User: The target is Late endosomal/lysosomal adaptor and MAPK and MTOR activator 5, from Oppiidae.

Target sequence: MEKQLKDISAEALNNDKVCGFLCVDNNGLCLTASGEANERSSGTVATIASLAQKLDSSNPIVSIESDKRQILIKTTKDITTAIYKSC

Starting nanobody, numbered sequentially along the chain: QVQLVETGGGLVQAGGSLRLSCATSGFPIDLVDMGWYRQAPGKERELVASITSDGHTNYADSVKGRFTISRDNAKNTISLEMNSLKPDDTAVYYCNIIARYDDPFGNWGQGTQVTVSS

Here is the predicted structure of the unmutated complex.
């Protein structure tokens, strides 16, 4: 049986809390996916990160915002992470 | 490959102190809120301290005033300073990101055992 995590408090629904998490390698292979993240997005996330580095070689953070969510994408070493927020 | 590694646990007398450290590999912690959790045998895992990406902290009532969470984004680590330890603090301690869903990381680290003897 999978154990449930306890929230530290029910203080105000925080749209900044992580609602999904995805890590991919340089080839787009999914290393982990959880929450609202879907491993089928791994190739797309890797491609977005690669294109962002061509636009700005200083290791930019990509922020994709819509009315449903925010997705933050950043590459550290050889791993690209997508953090889903505001779900 | 994406890992959370907890260290710093051990056996300590009641009233003593320990400092736990959590090293993350594979992702930068500067974009997420982080927390320390603990799990005693036969009990549910509980969040005892959290720290937001911009440094705001919150604590469970049972540890408030005794524990201090901190983050070092440059080293990609978080720490838990534990003072005035009590036997009831005996547990395996884990770090993880703070999320709205169960198993935010899919896997937990091995944790670090803290044992407080009277």
């Amino acid at each position: 049986m999978e154990k449930q995590l306890k929230d530290i408090s029910a203080e105000a629904l925080n749209n900044d809390k992580v609602c999904g998490f995805l890590c991919v390698d340089n080839n787009g292979l999914c290393l982990t996916a959880s929450g609202e993240a879907n491993e089928r997005s791994s190739g797309t996330v890797a491609t977005i990160a690669s294109l962002a580095q061509k636009l700005d070689s200083s290791n930019p953070i990509v922020s994709i915002e819509s009315d449903k969510r925010q997705i933050l994408i950043k590459t550290t070493k050889d791993i690209t992470t997508a953090i889903y927020k505001s779900c | 490959q994406v890992q959370l590694v907890e260290t710093g646990g051990g056996l300590v007398q009641a009233g003593g102190s320990l400092r736990l450290s959590c090293a993350t590999s594979g992702f930068p912690i500067d974009l997420v809120d982080m927390g320390w959790y603990r799990q005693a045998p036969g009990k549910e895992r509980e969040l005892v301290a959290s720290i937001t990406s911009d440094g705001h902290t919150n604590y469970a009532d049972s540890v408030k005033g005794r524990f201090t969470i901190s983050r070092d984004n440059a080293k990609n680590t978080i720490s838990l300073e534990m003072n005035s330890l009590k036997p009831d603090d005996t547990a395996v301690y884990y770090c993880n990101i703070i999320a709205r869903y169960d198993d935010p990381f899919g896997n937990w680290g091995q944790g670090t055992q803290v044992t407080v003897s009277s």

Model: All structures and outcomes here come from a prediction model, not from measurement, and real binding may differ.

User: The first trial is Y101T. In the binder's CDR3, Y101 packs against target V18, C19, S34 and G35 and hydrogen-bonds to S34. Does the edit make the binder stick better?

Model: No, predicted binding is worse, and the starting design remains the baseline. The variant has no reliable docked position. Threonine keeps a hydroxyl but probably lacks the reach and broad ring needed to cover this patch.

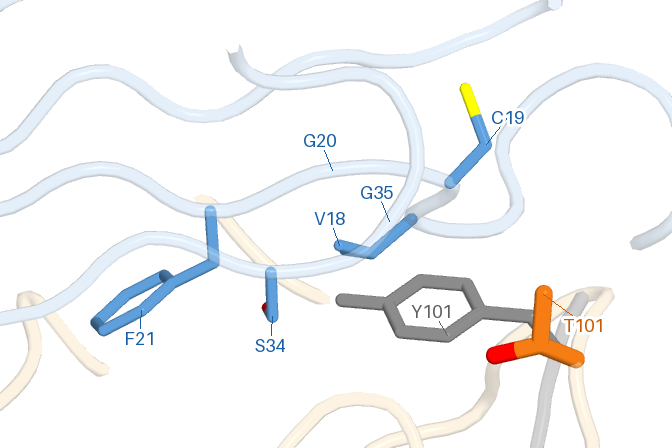
Y101T beside target V18, C19, S34 and G35, with the old side chain gray, the new one orange and target residues blue. Here and below, any dashes link polar atoms that lie close in one sampled model; the description keeps to bonds found in a majority of the models.

User: Binder D102, also in CDR3, has no consistent contact with the target. Is D102G expected to increase affinity?

Model: No, a decrease is expected, and the binder's placement becomes uncertain. Contacts don't explain this. Aspartate may help shape the loop that presents its neighbor Y101.

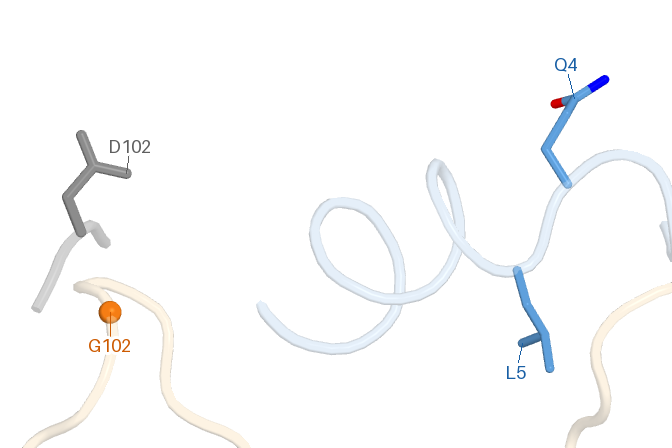
D102G, shown with target Q4 and L5.

User: Is D102Y, which puts an aromatic ring at that same noncontacting position, predicted to improve on the baseline?

Model: No, it is a predicted step backward, again without a dependable pose. Removing the side chain and enlarging it both cost something, which suggests that aspartate itself suits the loop.

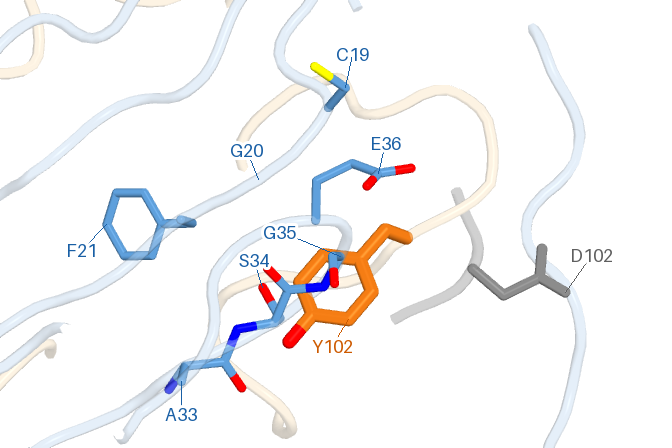
D102Y laid onto the baseline pose, near target C19, F21, S34 and G35.

User: Were the binder to carry Y101R, replacing the ring that lies against target V18, C19, S34 and G35, how would it fare?

Model: Likely worse than the baseline. The model cannot place it with confidence. Arginine has the length that threonine lacks, but a flexible, charged chain is probably a poor substitute for a flat ring on this uncharged patch.

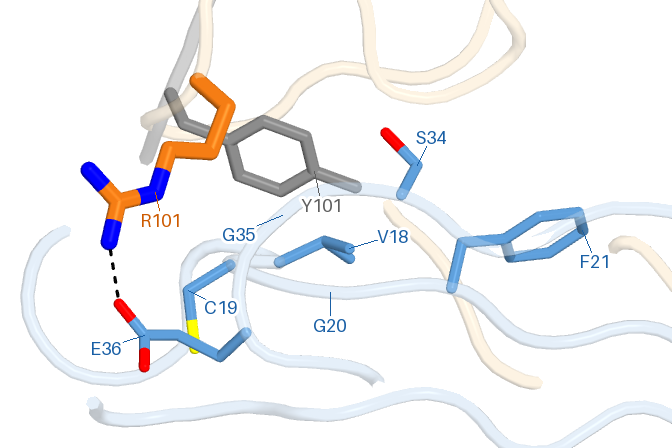
Y101R with target V18, C19, S34, G35 and E36.

User: The next trial combines V32I, Y101S and F105G. Binder V32, in CDR1, touches target V18 and I83, and Y101 covers the patch around target S34. Binder F105, in CDR3, rests on target F21 and makes a backbone hydrogen bond to T32. Does this set tighten binding?

Model: No, it weakens predicted binding and leaves no trustworthy pose. Losing two aromatic side chains is a plausible cause and fits the other Y101 results, but the three edits cannot be judged separately.

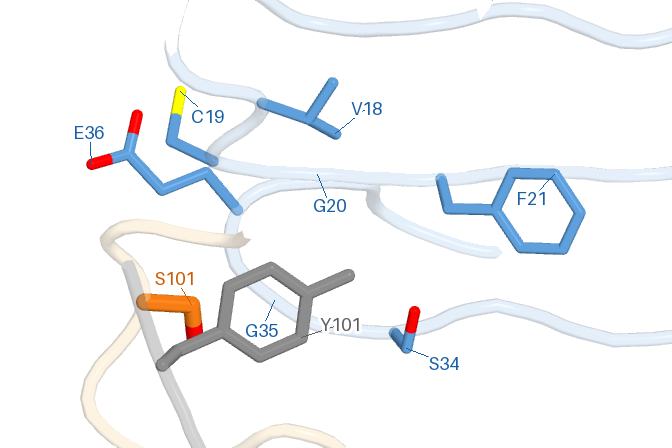
Y101S, one edit of this trial, with target V18, C19, F21 and S34.

User: Binder D103, in CDR3, only grazes target S34. Is affinity expected to rise with D103Q?

Model: No, it is expected to fall, and no clear docking emerges. So faint a contact hardly accounts for that. Like D102, this aspartate may support the loop's shape or supply useful negative charge.

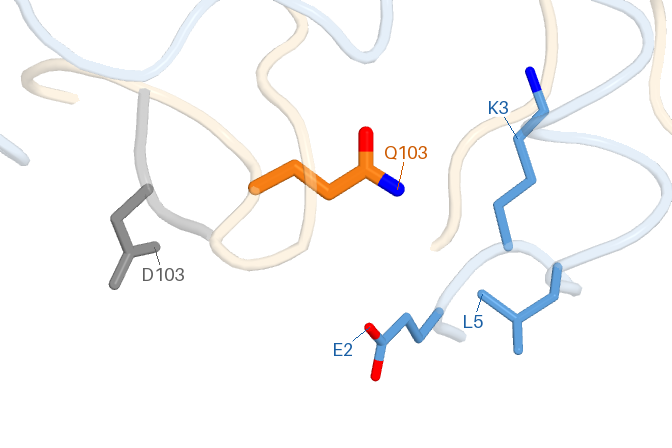
D103Q, shown with target E2, K3 and L5.

User: Binder R100, in CDR3, lies against target K17, hydrogen-bonds to the backbone of N14 and pairs backbone to backbone with V18. Is R100D a predicted improvement?

Model: Yes, a large predicted improvement, and it becomes the baseline. D100 gives up the N14 bond, keeps the K17 contact and V18 pairing, and adds target C19. As the pose shifts, binder P28 reaches target T81 and I83, and binder D33 hydrogen-bonds to target N15. Binder V2 leaves target C23, and binder I97 leaves target F21. The likely reason is charge: an acid should sit more comfortably than arginine beside the positive K17.

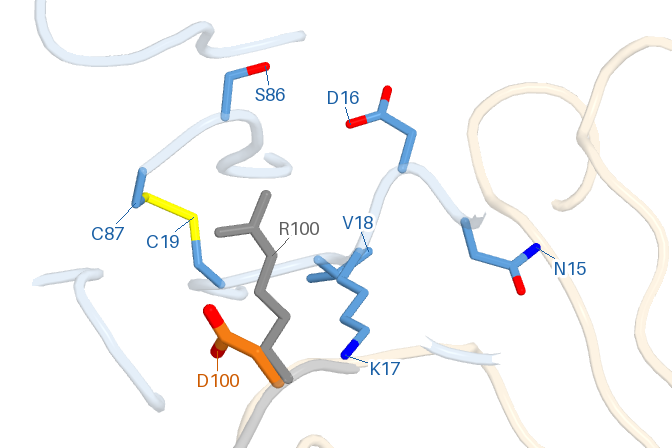
R100D with target N15, D16, K17, V18 and C19.

User: On this baseline, binder S50 in CDR2 hydrogen-bonds to target N15. How would the binder fare with S50D?

Model: Likely worse than the baseline. D50 loses that bond and only brushes target N14. Binder I98 gains contact with target K17, but binder P28 leaves target T81 and I83, and binder D33 loses its bond to the backbone of target D16. A charge with no partner may be costly here.

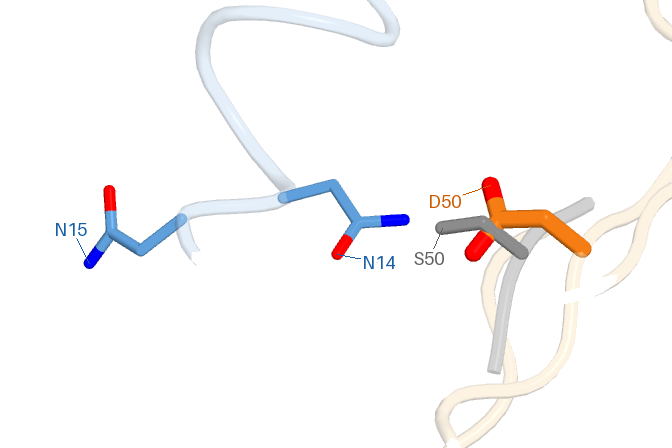
S50D near target N14 and N15.

User: Binder P104, in CDR3, hydrogen-bonds through its backbone to target S34. Does P104S help the binder hold on?

Model: No, predicted binding is much worse, with no settled pose. Serine could offer the same backbone bond, so proline's value probably lies in its ring, which restricts the backbone and may hold the loop in shape.

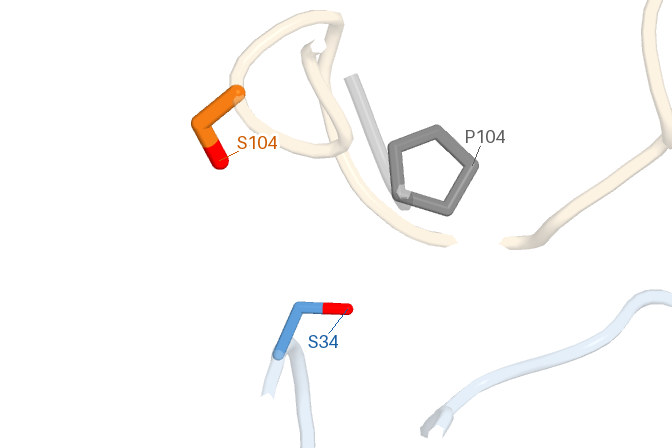
P104S laid onto the baseline pose, beside target S34.

User: Now take D100K, P104G and F105L together. Binder D100 touches target K17 and C19 and pairs with V18, binder P104 bonds to target S34, and binder F105 rests on target F21. Is higher affinity expected?

Model: No, a large decrease is expected. K100 keeps K17 and V18, loses C19 and bonds to the N14 backbone, much as arginine does. G104 hardly meets S34, while L105 keeps F21 and makes backbone bonds to target T32 and S34. The pose shifts, moving binder P28 from target T81 and I83 to T76. Restored positive charge and the missing proline both fit earlier trials, though no edit is isolated.

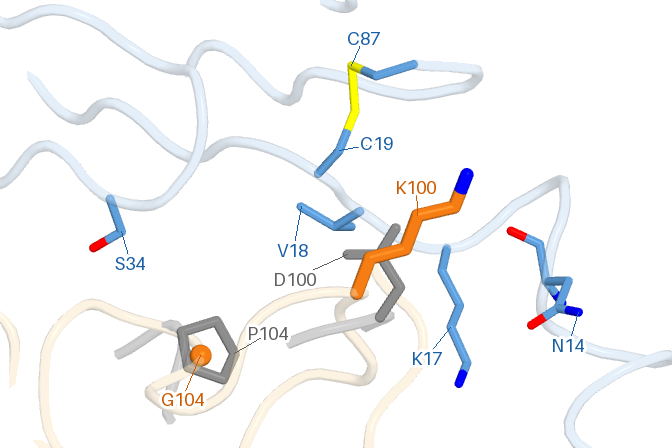
D100K and P104G with target N14, K17, V18, C19 and S34.

User: Is S50E, a longer acid replacing the binder serine that bonds to target N15, predicted to beat the baseline?

Model: No, it is a large predicted step backward. E50 reaches target L13, but the pose shifts, binder D33 loses its bond to target N15, and binder P28 leaves target T81 and I83. With both acids faring poorly, negative charge seems unwelcome beside this leucine.

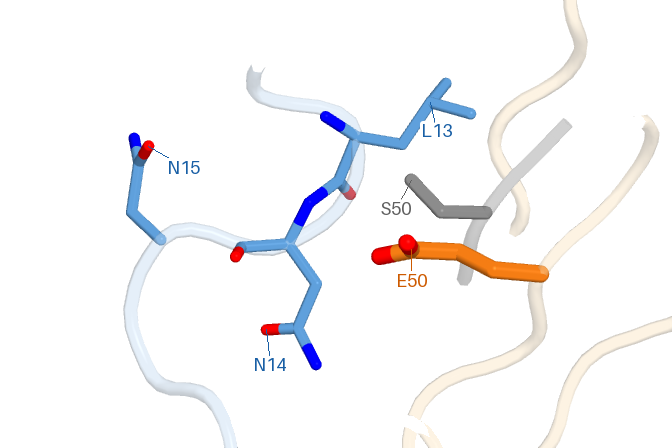
S50E near target L13, N14 and N15.

User: Binder F27, in CDR1, packs against target F21. What would happen with F27L?

Model: It would likely fare much worse than the baseline. Leucine still touches F21, but the binder shifts. It gains contacts with target C23, T81 and F21 through its V2, G26 and I97, respectively, while its D33 and S50 lose their hydrogen bonds to the target's N15–D16 segment. The aromatic ring may set the angle that lets the binder reach both regions.

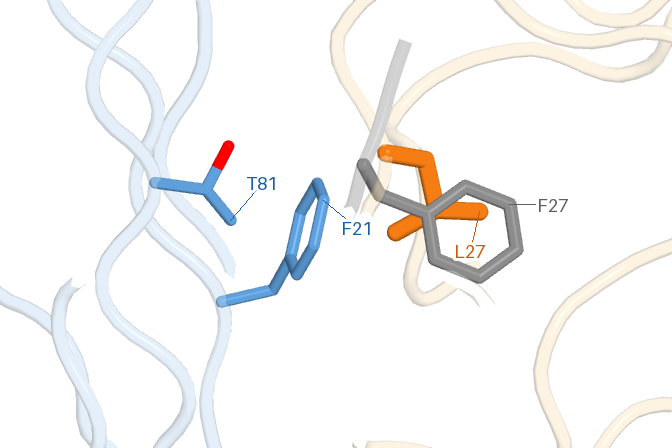
F27L with target F21 and T81.

User: This trial joins L31M, N58H and A99I. Binder L31, in CDR1, nestles against target I61, L72, K74 and I83, with a backbone bond to K85. Binder N58, in CDR2, touches target E11, and binder A99, in CDR3, touches target V18. Does the combination bind better?

Model: No, predicted binding is far worse, and the model finds no convincing placement. Methionine may fit leucine's site less well, or isoleucine may crowd V18, but the loss cannot be assigned to any one edit.

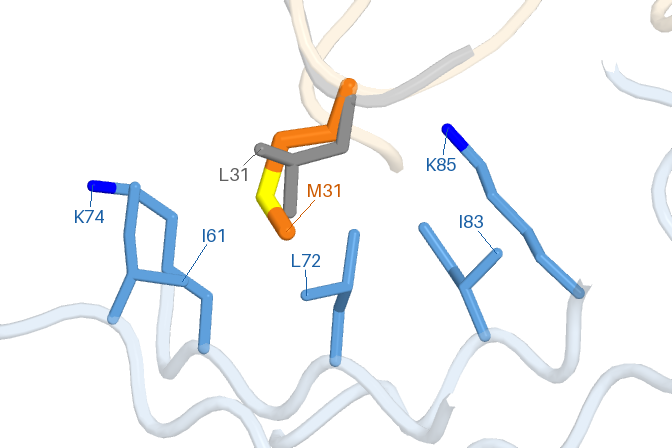
L31M laid onto the baseline pose, among target I61, L72, K74, I83 and K85.

User: Consider D33S, Y59K and D100E. Binder D33, in CDR1, touches and hydrogen-bonds to target N15 and also bonds to the D16 backbone. Binder Y59, in CDR2, skims target E11, and binder D100 meets target K17, V18 and C19. Is an increase in affinity expected?

Model: Yes, an increase is expected, and all three edits enter the baseline. S33 hydrogen-bonds to target D16, K59 has no lasting contact, and E100 keeps K17 and the V18 pairing. In the shifted pose, binder S53 also bonds to target D16 and binder I98 meets target L13, while binder S50 and I98 leave target N15, and binder N58 leaves target E11. Replacing an acid with a hydroxyl near the acidic D16 plausibly helps, though the credit cannot be divided.

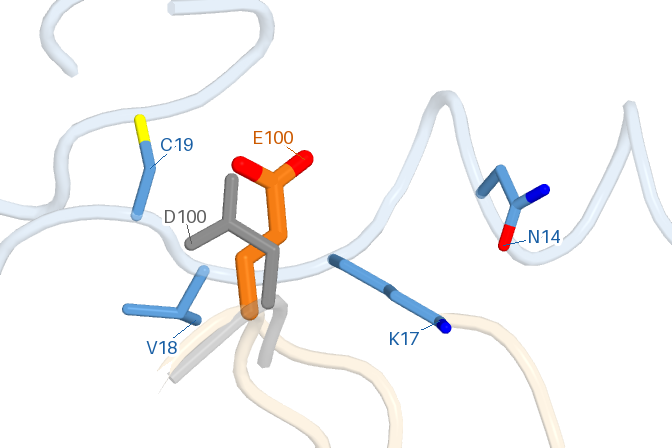
D100E, one edit of this trial, with target N14, K17, V18 and C19.

User: Binder S50 now has no regular contact with the target. Is S50V predicted to improve on the baseline?

Model: Yes, it is a predicted improvement and is carried forward. V50 packs against target L13. A small nonpolar side chain probably suits that leucine better than a charged one, although the acid edits belong to a different baseline, where serine still has a bond to lose.

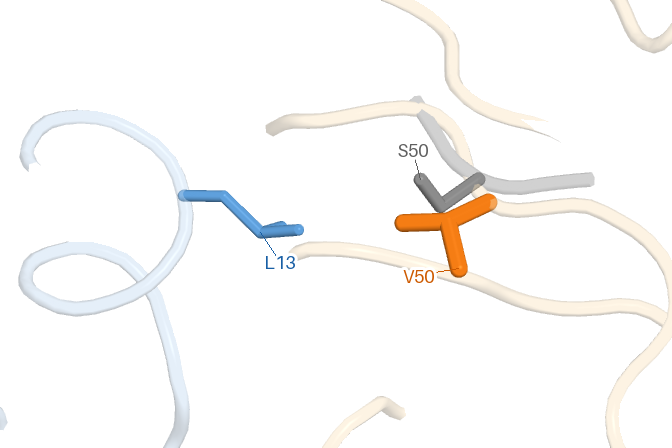
S50V beside target L13.

User: How would the binder fare with L31W, enlarging the leucine that touches target I61, L72, K74 and I83 and bonds through its backbone to K85?

Model: Likely worse than the baseline. W31 keeps those contacts and adds target I73, but the pose moves. Despite new contacts with target I8, A12 and T81, binder F27 leaves target F21, binder P28 leaves T81, and binder D30 loses its salt bridge to target K74. The bulky ring probably displaces the rest of CDR1.

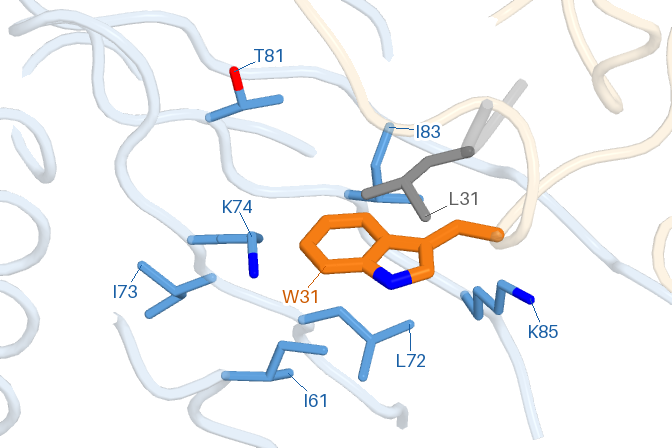
L31W among target I61, L72, I73, K74 and I83.

User: Which design is best overall, and what does this target want from a binder?

Model: The best carries D33S, S50V, Y59K and R100E relative to the start. It is predicted to bind far better, with a confidently modelled interface.

Its sequence is: QVQLVETGGGLVQAGGSLRLSCATSGFPIDLVSMGWYRQAPGKERELVAVITSDGHTNKADSVKGRFTISRDNAKNTISLEMNSLKPDDTAVYYCNIIAEYDDPFGNWGQGTQVTVSS

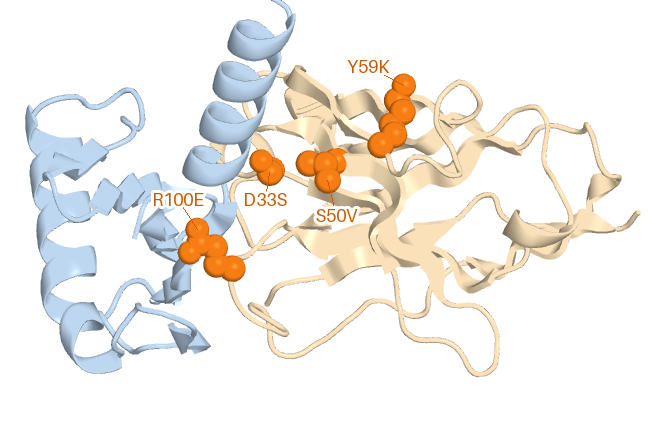
The whole final complex, with the target pale blue, the binder pale orange and side chains that differ from the start as orange spheres.

The predictions favor a CDR3 that pairs its backbone with target V18, through binder I98 and E100, and places an acid at position 100 beside target K17. They favor tyrosine at binder 101 across target V18, C19, G20, S34 and G35, with D102, D103 and P104 retained, probably for loop shape.

In CDR1, they favor aromatic F27 against target F21, which binder F105 also touches, and leucine at 31 against target I61, L72 and I83, with binder D30 forming a salt bridge to target K74. Binder S33 and S53 supply hydrogen bonds to target D16, and a small hydrophobic residue at binder 50 suits target L13.

On the binder, the predictions argue against positive charge at 100, acids at 50, tryptophan at 31, and giving up the rings at 27, 101 or 104.